Scientist: The starting design is a nanobody against a bacterial metal-dependent phosphohydrolase.

The target is: MCKTQINLNEQDVQYLKDWFFHYVQSFKNGDKNIQENIILKENHTMQVCKEIINIGKQVELNNDELRLSEVIALFHDIGRFEQYARFKTFADKKSVNHAELGVQILKDNKVLNRLDESMQSLILRTILYHNRAILPEKETDTCLFYTKLLRDADKLDIWRVVTDYYKQKNGKKNVALELELPNTSGISEEVYHDLTNGSIVDSKHVKNLNDFKLLQMGWVFDINFDATFHCIRSRHYIEMIDDALPKSIEIQNIVRMIQMYLDKQIKEKA

The nanobody is: QVQLQESGGGLVQAGGSLRLSCAASGSLSSLNFMGWYRQAPGKQREFVAISGRRSAFYAGSVKGRFTISRDNAKNTVYLQMNSLEPEDTAVYYCNVLDGGVQYWGQGTQVTVSA

Numbering each chain sequentially, with no antibody scheme, how does it sit?

Colleague: The binder's Phe33, in CDR1, lies among target helix residues Glu82, Leu101 and Ile105. CDR2 runs along the target from Glu100 to Asp108, and framework Phe47 covers target Phe87 and Val96. CDR3 reaches target Ser26, Ala85 and Arg86, with binder Asn95 hydrogen-bonding to that arginine. These binders have not been made or tested, so all structures and outcomes are computed.

Scientist: What does F57M do? This CDR2 phenylalanine rests against target Val96, Glu100, Leu101 and Gln104.

Colleague: Predicted affinity decreases, and no reliable pose emerges. Methionine is hydrophobic but more flexible than a ring, which may be costly in this particular binder.

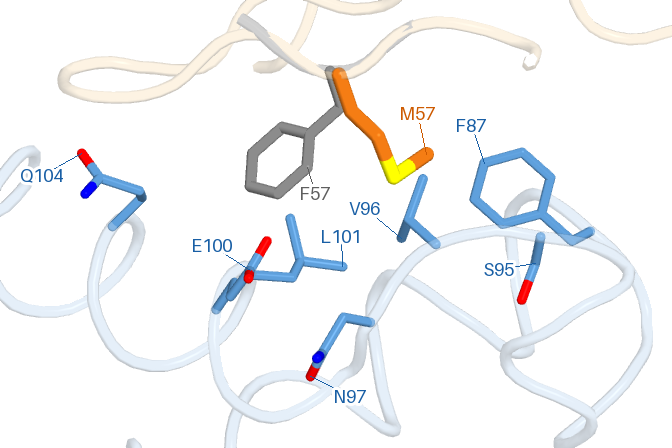
F57M overlaid on the earlier pose near target Val96, Leu101 and Gln104, with the old side chain gray, the new one orange and target residues blue. Each close-up shows one of several predicted models, with close polar atoms joined by dashes; a bond that most other predictions lack is treated as absent in the text.

Scientist: And G100P, in CDR3? The glycine forms a backbone-to-backbone hydrogen bond with target Ser26.

Colleague: It is computed to be unfavorable, with the binder's placement uncertain. Proline lacks an amide hydrogen and restricts the backbone, either of which could disrupt that bond.

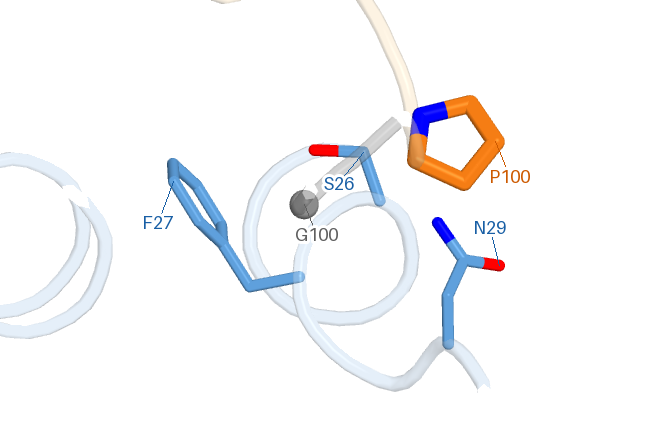
G100P overlaid on the earlier pose beside target Ser26, Phe27 and Asn29.

Scientist: What about F33D? Besides touching target Glu82, Leu101 and Ile105, Phe33 hydrogen-bonds through its backbone to Arg86.

Colleague: That design is inferior by the score and has no dependable pose. Aspartate probably puts a negative charge near Glu82 while leaving the hydrophobic residues uncovered.

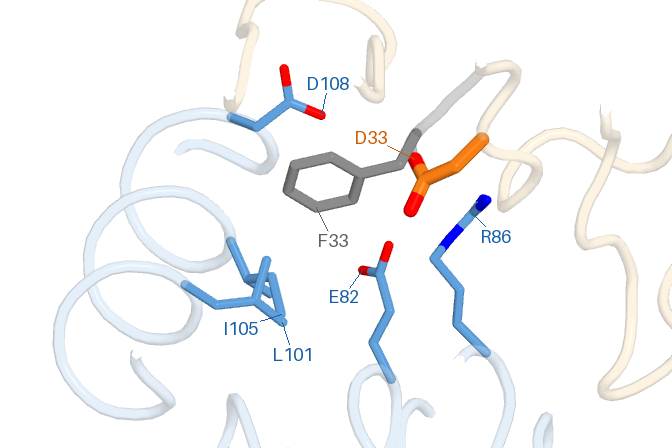
F33D with target Glu82, Arg86, Leu101 and Ile105.

Scientist: Leu97, in CDR3, leans on target Ala85. How does L97M fare?

Colleague: Predicted affinity falls, and the complex is poorly defined. A longer, unbranched chain may fit this spot less snugly.

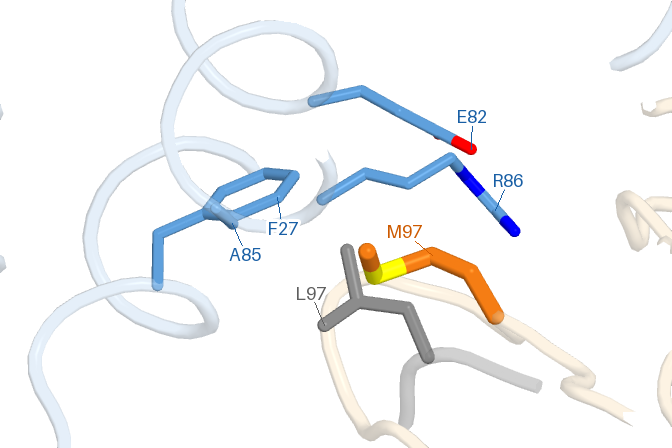
L97M with target Phe27, Glu82, Ala85 and Arg86.

Scientist: Ser55, in CDR2, sits against target Gln104. What happens with S55L?

Colleague: The mutation is computed to be unfavorable, leaving no trustworthy pose. Leucine adds bulk and removes a hydroxyl, perhaps a poor exchange on this polar stretch of helix.

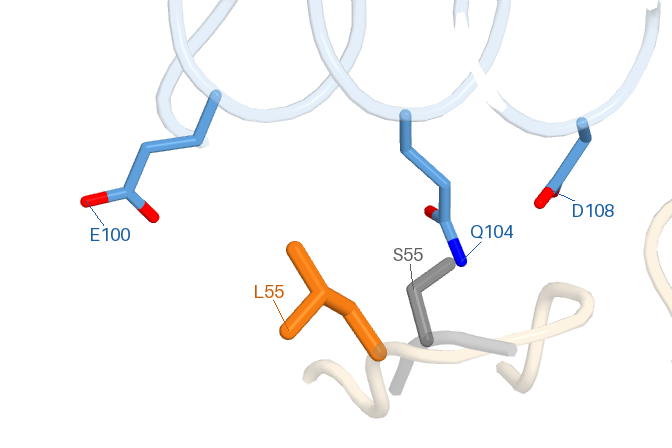
S55L with target Glu100, Gln104 and Asp108.

Scientist: And S55G, removing that side chain beside Gln104?

Colleague: By the score it is inferior, and its position is unresolved. Since both larger and smaller residues lose, serine's hydroxyl may matter.

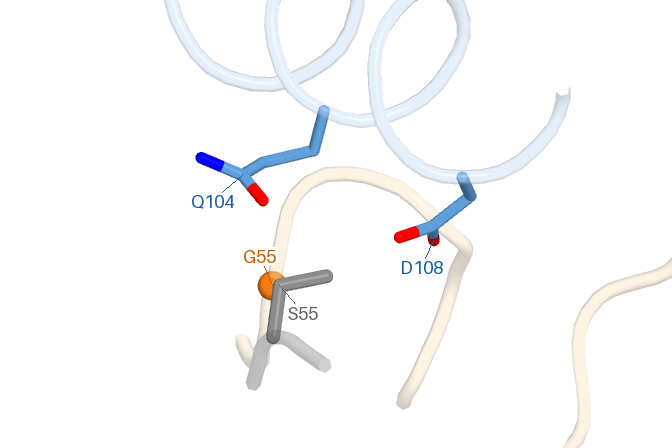
S55G overlaid on the earlier pose near target Gln104 and Asp108.

Scientist: How about L97I, at the contact with target Ala85?

Colleague: Predicted affinity decreases, without a clear binding mode. Isoleucine matches leucine's size but branches nearer the backbone, so shape seems to count.

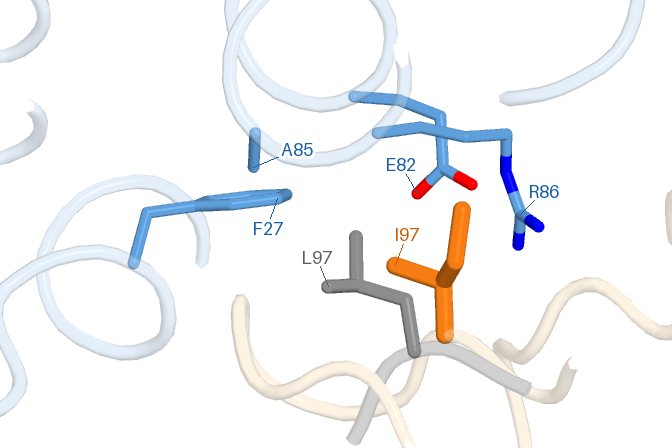
L97I overlaid on the earlier pose near target Glu82, Ala85 and Arg86.

Scientist: Ile50, in CDR2, presses against target Arg86. What does I50W give?

Colleague: A design that is inferior by the score and cannot be placed with confidence. Tryptophan may crowd an arginine that several binder residues already contact.

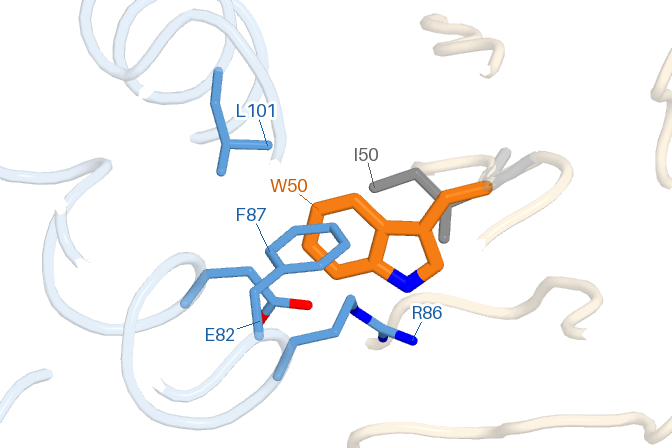
I50W overlaid on the earlier pose near target Arg86, Phe87 and Leu101.

Scientist: What of F33L, replacing the ring that meets target Glu82, Leu101 and Ile105?

Colleague: It is computed to be unfavorable, and the pose is uncertain. Hydrophobicity alone seems insufficient; leucine may cover too little surface.

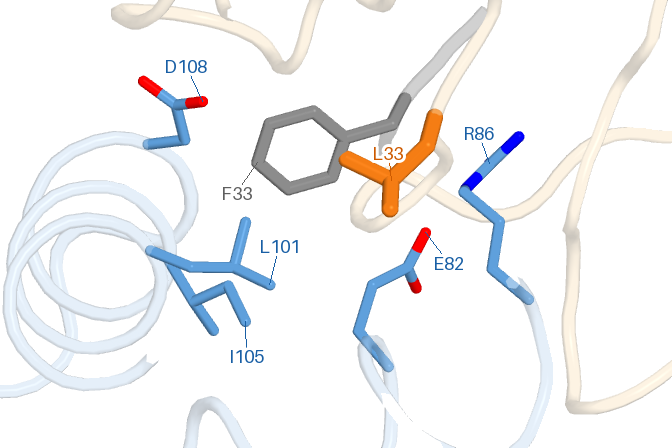
F33L overlaid on the earlier pose near target Glu82, Leu101 and Ile105.

Scientist: And F33W, replacing that same ring?

Colleague: Predicted affinity increases greatly, making this the current lead. Trp33 keeps the same target partners and the backbone bond to Arg86. Elsewhere, binder Phe47 loses target Val96, and binder Gln102 loses its bond to the Arg86 backbone. These contacts don't explain the gain, though the broader ring plausibly fills the site better.

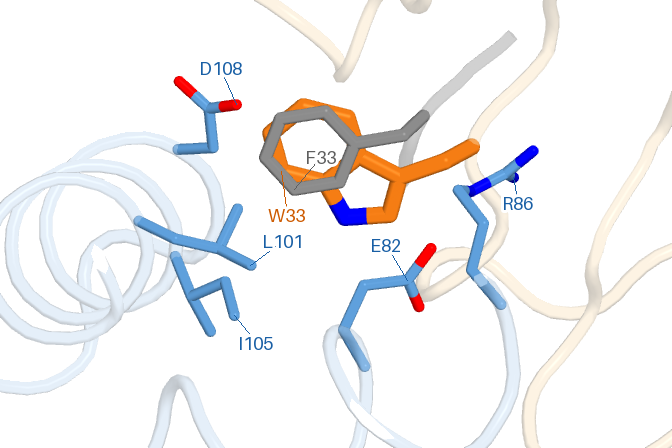
F33W with target Glu82, Arg86, Leu101 and Ile105.

Scientist: With Trp33 in place, what does F57M do? Beforehand, the phenylalanine lies on target Val96, Glu100, Leu101 and Gln104.

Colleague: This design is superior by the score and becomes the current lead, carrying both mutations. Met57 keeps those partners. Trp33 now also reaches target Gln104 and Asp108, and Phe47 regains target Val96, while binder Arg53 stops packing against Asp108.

The same mutation loses alongside Phe33, so its value depends on position 33. Both residues touch target Leu101, and a flexible methionine may let the larger tryptophan settle.

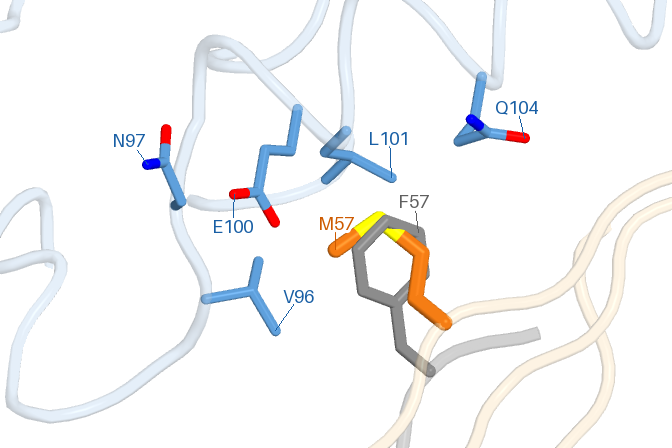
F57M with target Val96, Glu100, Leu101 and Gln104.

Scientist: The binder has its own Val96, in CDR3, with no consistent target contact. What about V96L?

Colleague: Predicted affinity is essentially unchanged, and the current lead stands. Leucine makes no lasting contact either, which probably explains the indifference, although Trp33 loses touch with target Leu101.

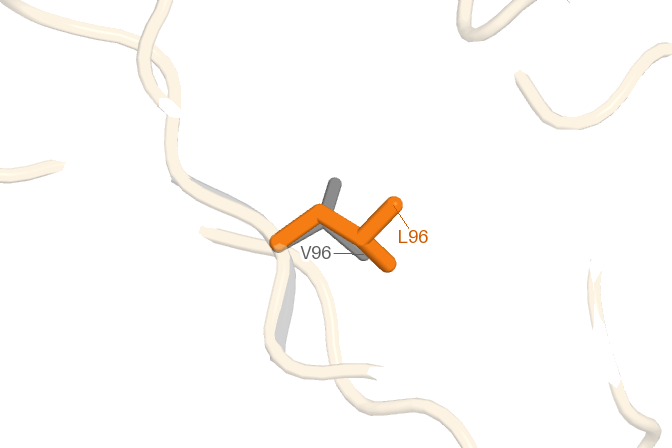
V96L in the binder, with no target residue close enough to be drawn.

Scientist: How does I50V do, trimming the side chain that rests on target Arg86?

Colleague: It is computed to be strongly unfavorable against the current lead, with no reliable pose. Valine is just one carbon smaller. Together with the tryptophan result, that suggests a narrow size tolerance.

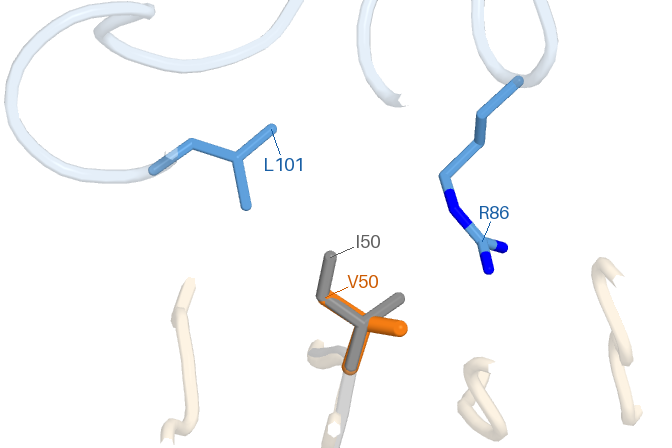
I50V overlaid on the earlier pose near target Arg86 and Leu101.

Scientist: In the current lead, Leu97 touches target Glu82, Ala85 and Arg86. What does L97A do?

Colleague: Predicted affinity drops sharply. Alanine only grazes Glu82 and Arg86. Binder Gln102 gains a bond to the Ala85 backbone, but Trp33 loses target Gln104 and Asp108, and Ser55 loses its hydrogen bond to Gln104. Leucine's shape may therefore help seat the wider interface.

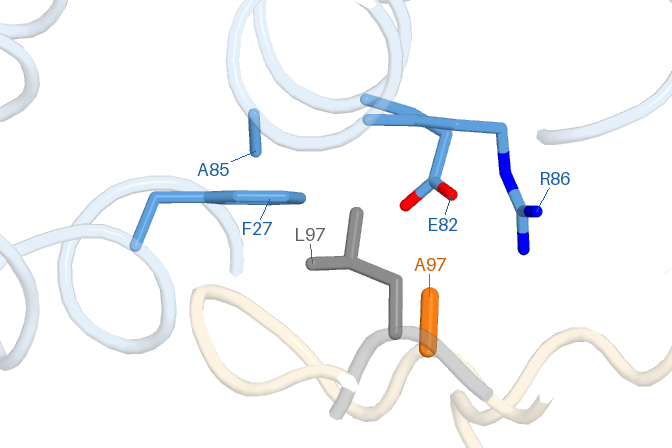
L97A with target Glu82, Ala85 and Arg86.

Scientist: And S55G in the current lead? Here Ser55 hydrogen-bonds to target Gln104, lies against it and Asp108, and bonds to Asp108 through its backbone.

Colleague: The design is far inferior by the score. The binder adopts a different pose, in which Gly55 has no stable target contact. Losing the hydroxyl and loosening the backbone probably weaken CDR2's hold on the helix.

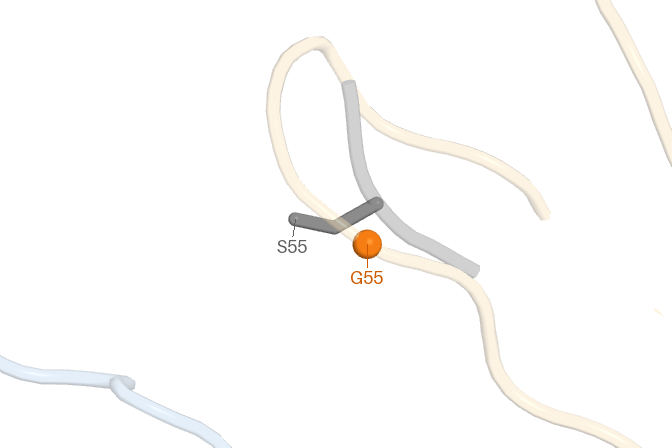
S55G with the previous binder overlaid on the new pose and no target residue close enough to be drawn.

Scientist: Which design is best overall?

Colleague: The one carrying F33W and F57M. It is far superior to the start by the score, and its interface is predicted with confidence.

Its sequence is: QVQLQESGGGLVQAGGSLRLSCAASGSLSSLNWMGWYRQAPGKQREFVAISGRRSAMYAGSVKGRFTISRDNAKNTVYLQMNSLEPEDTAVYYCNVLDGGVQYWGQGTQVTVSA

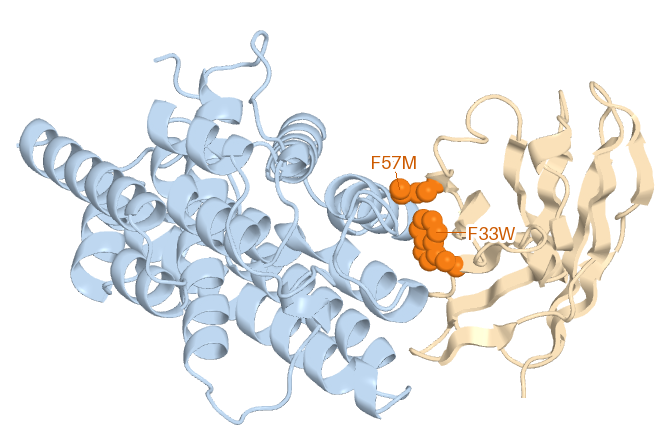
The final complex, with the target pale blue, the binder pale orange and the F33W and F57M side chains as orange spheres.

Scientist: So what does this target want from a binder?

Colleague: The predictions favor a large aromatic side chain at binder position 33, with tryptophan spanning target Glu82, Leu101, Gln104, Ile105 and Asp108. Beside it they favor flexible, hydrophobic Met57, whereas Phe33 pairs better with Phe57.

Around target Arg86, they favor the particular aliphatic shapes of binder Ile50 and Leu97. Against target Gln104 and Asp108, they favor small, polar Ser55, and beside target Ser26, Gly100 over proline. Binder Phe47, Arg53, Arg54, Asn95 and Gln102 also contribute modelled contacts, but their alternatives are unexplored.

The changes to avoid, by these predictions, are an acidic or smaller residue at 33, resizing 50, reshaping or shortening 97, and removing the hydroxyl at 55.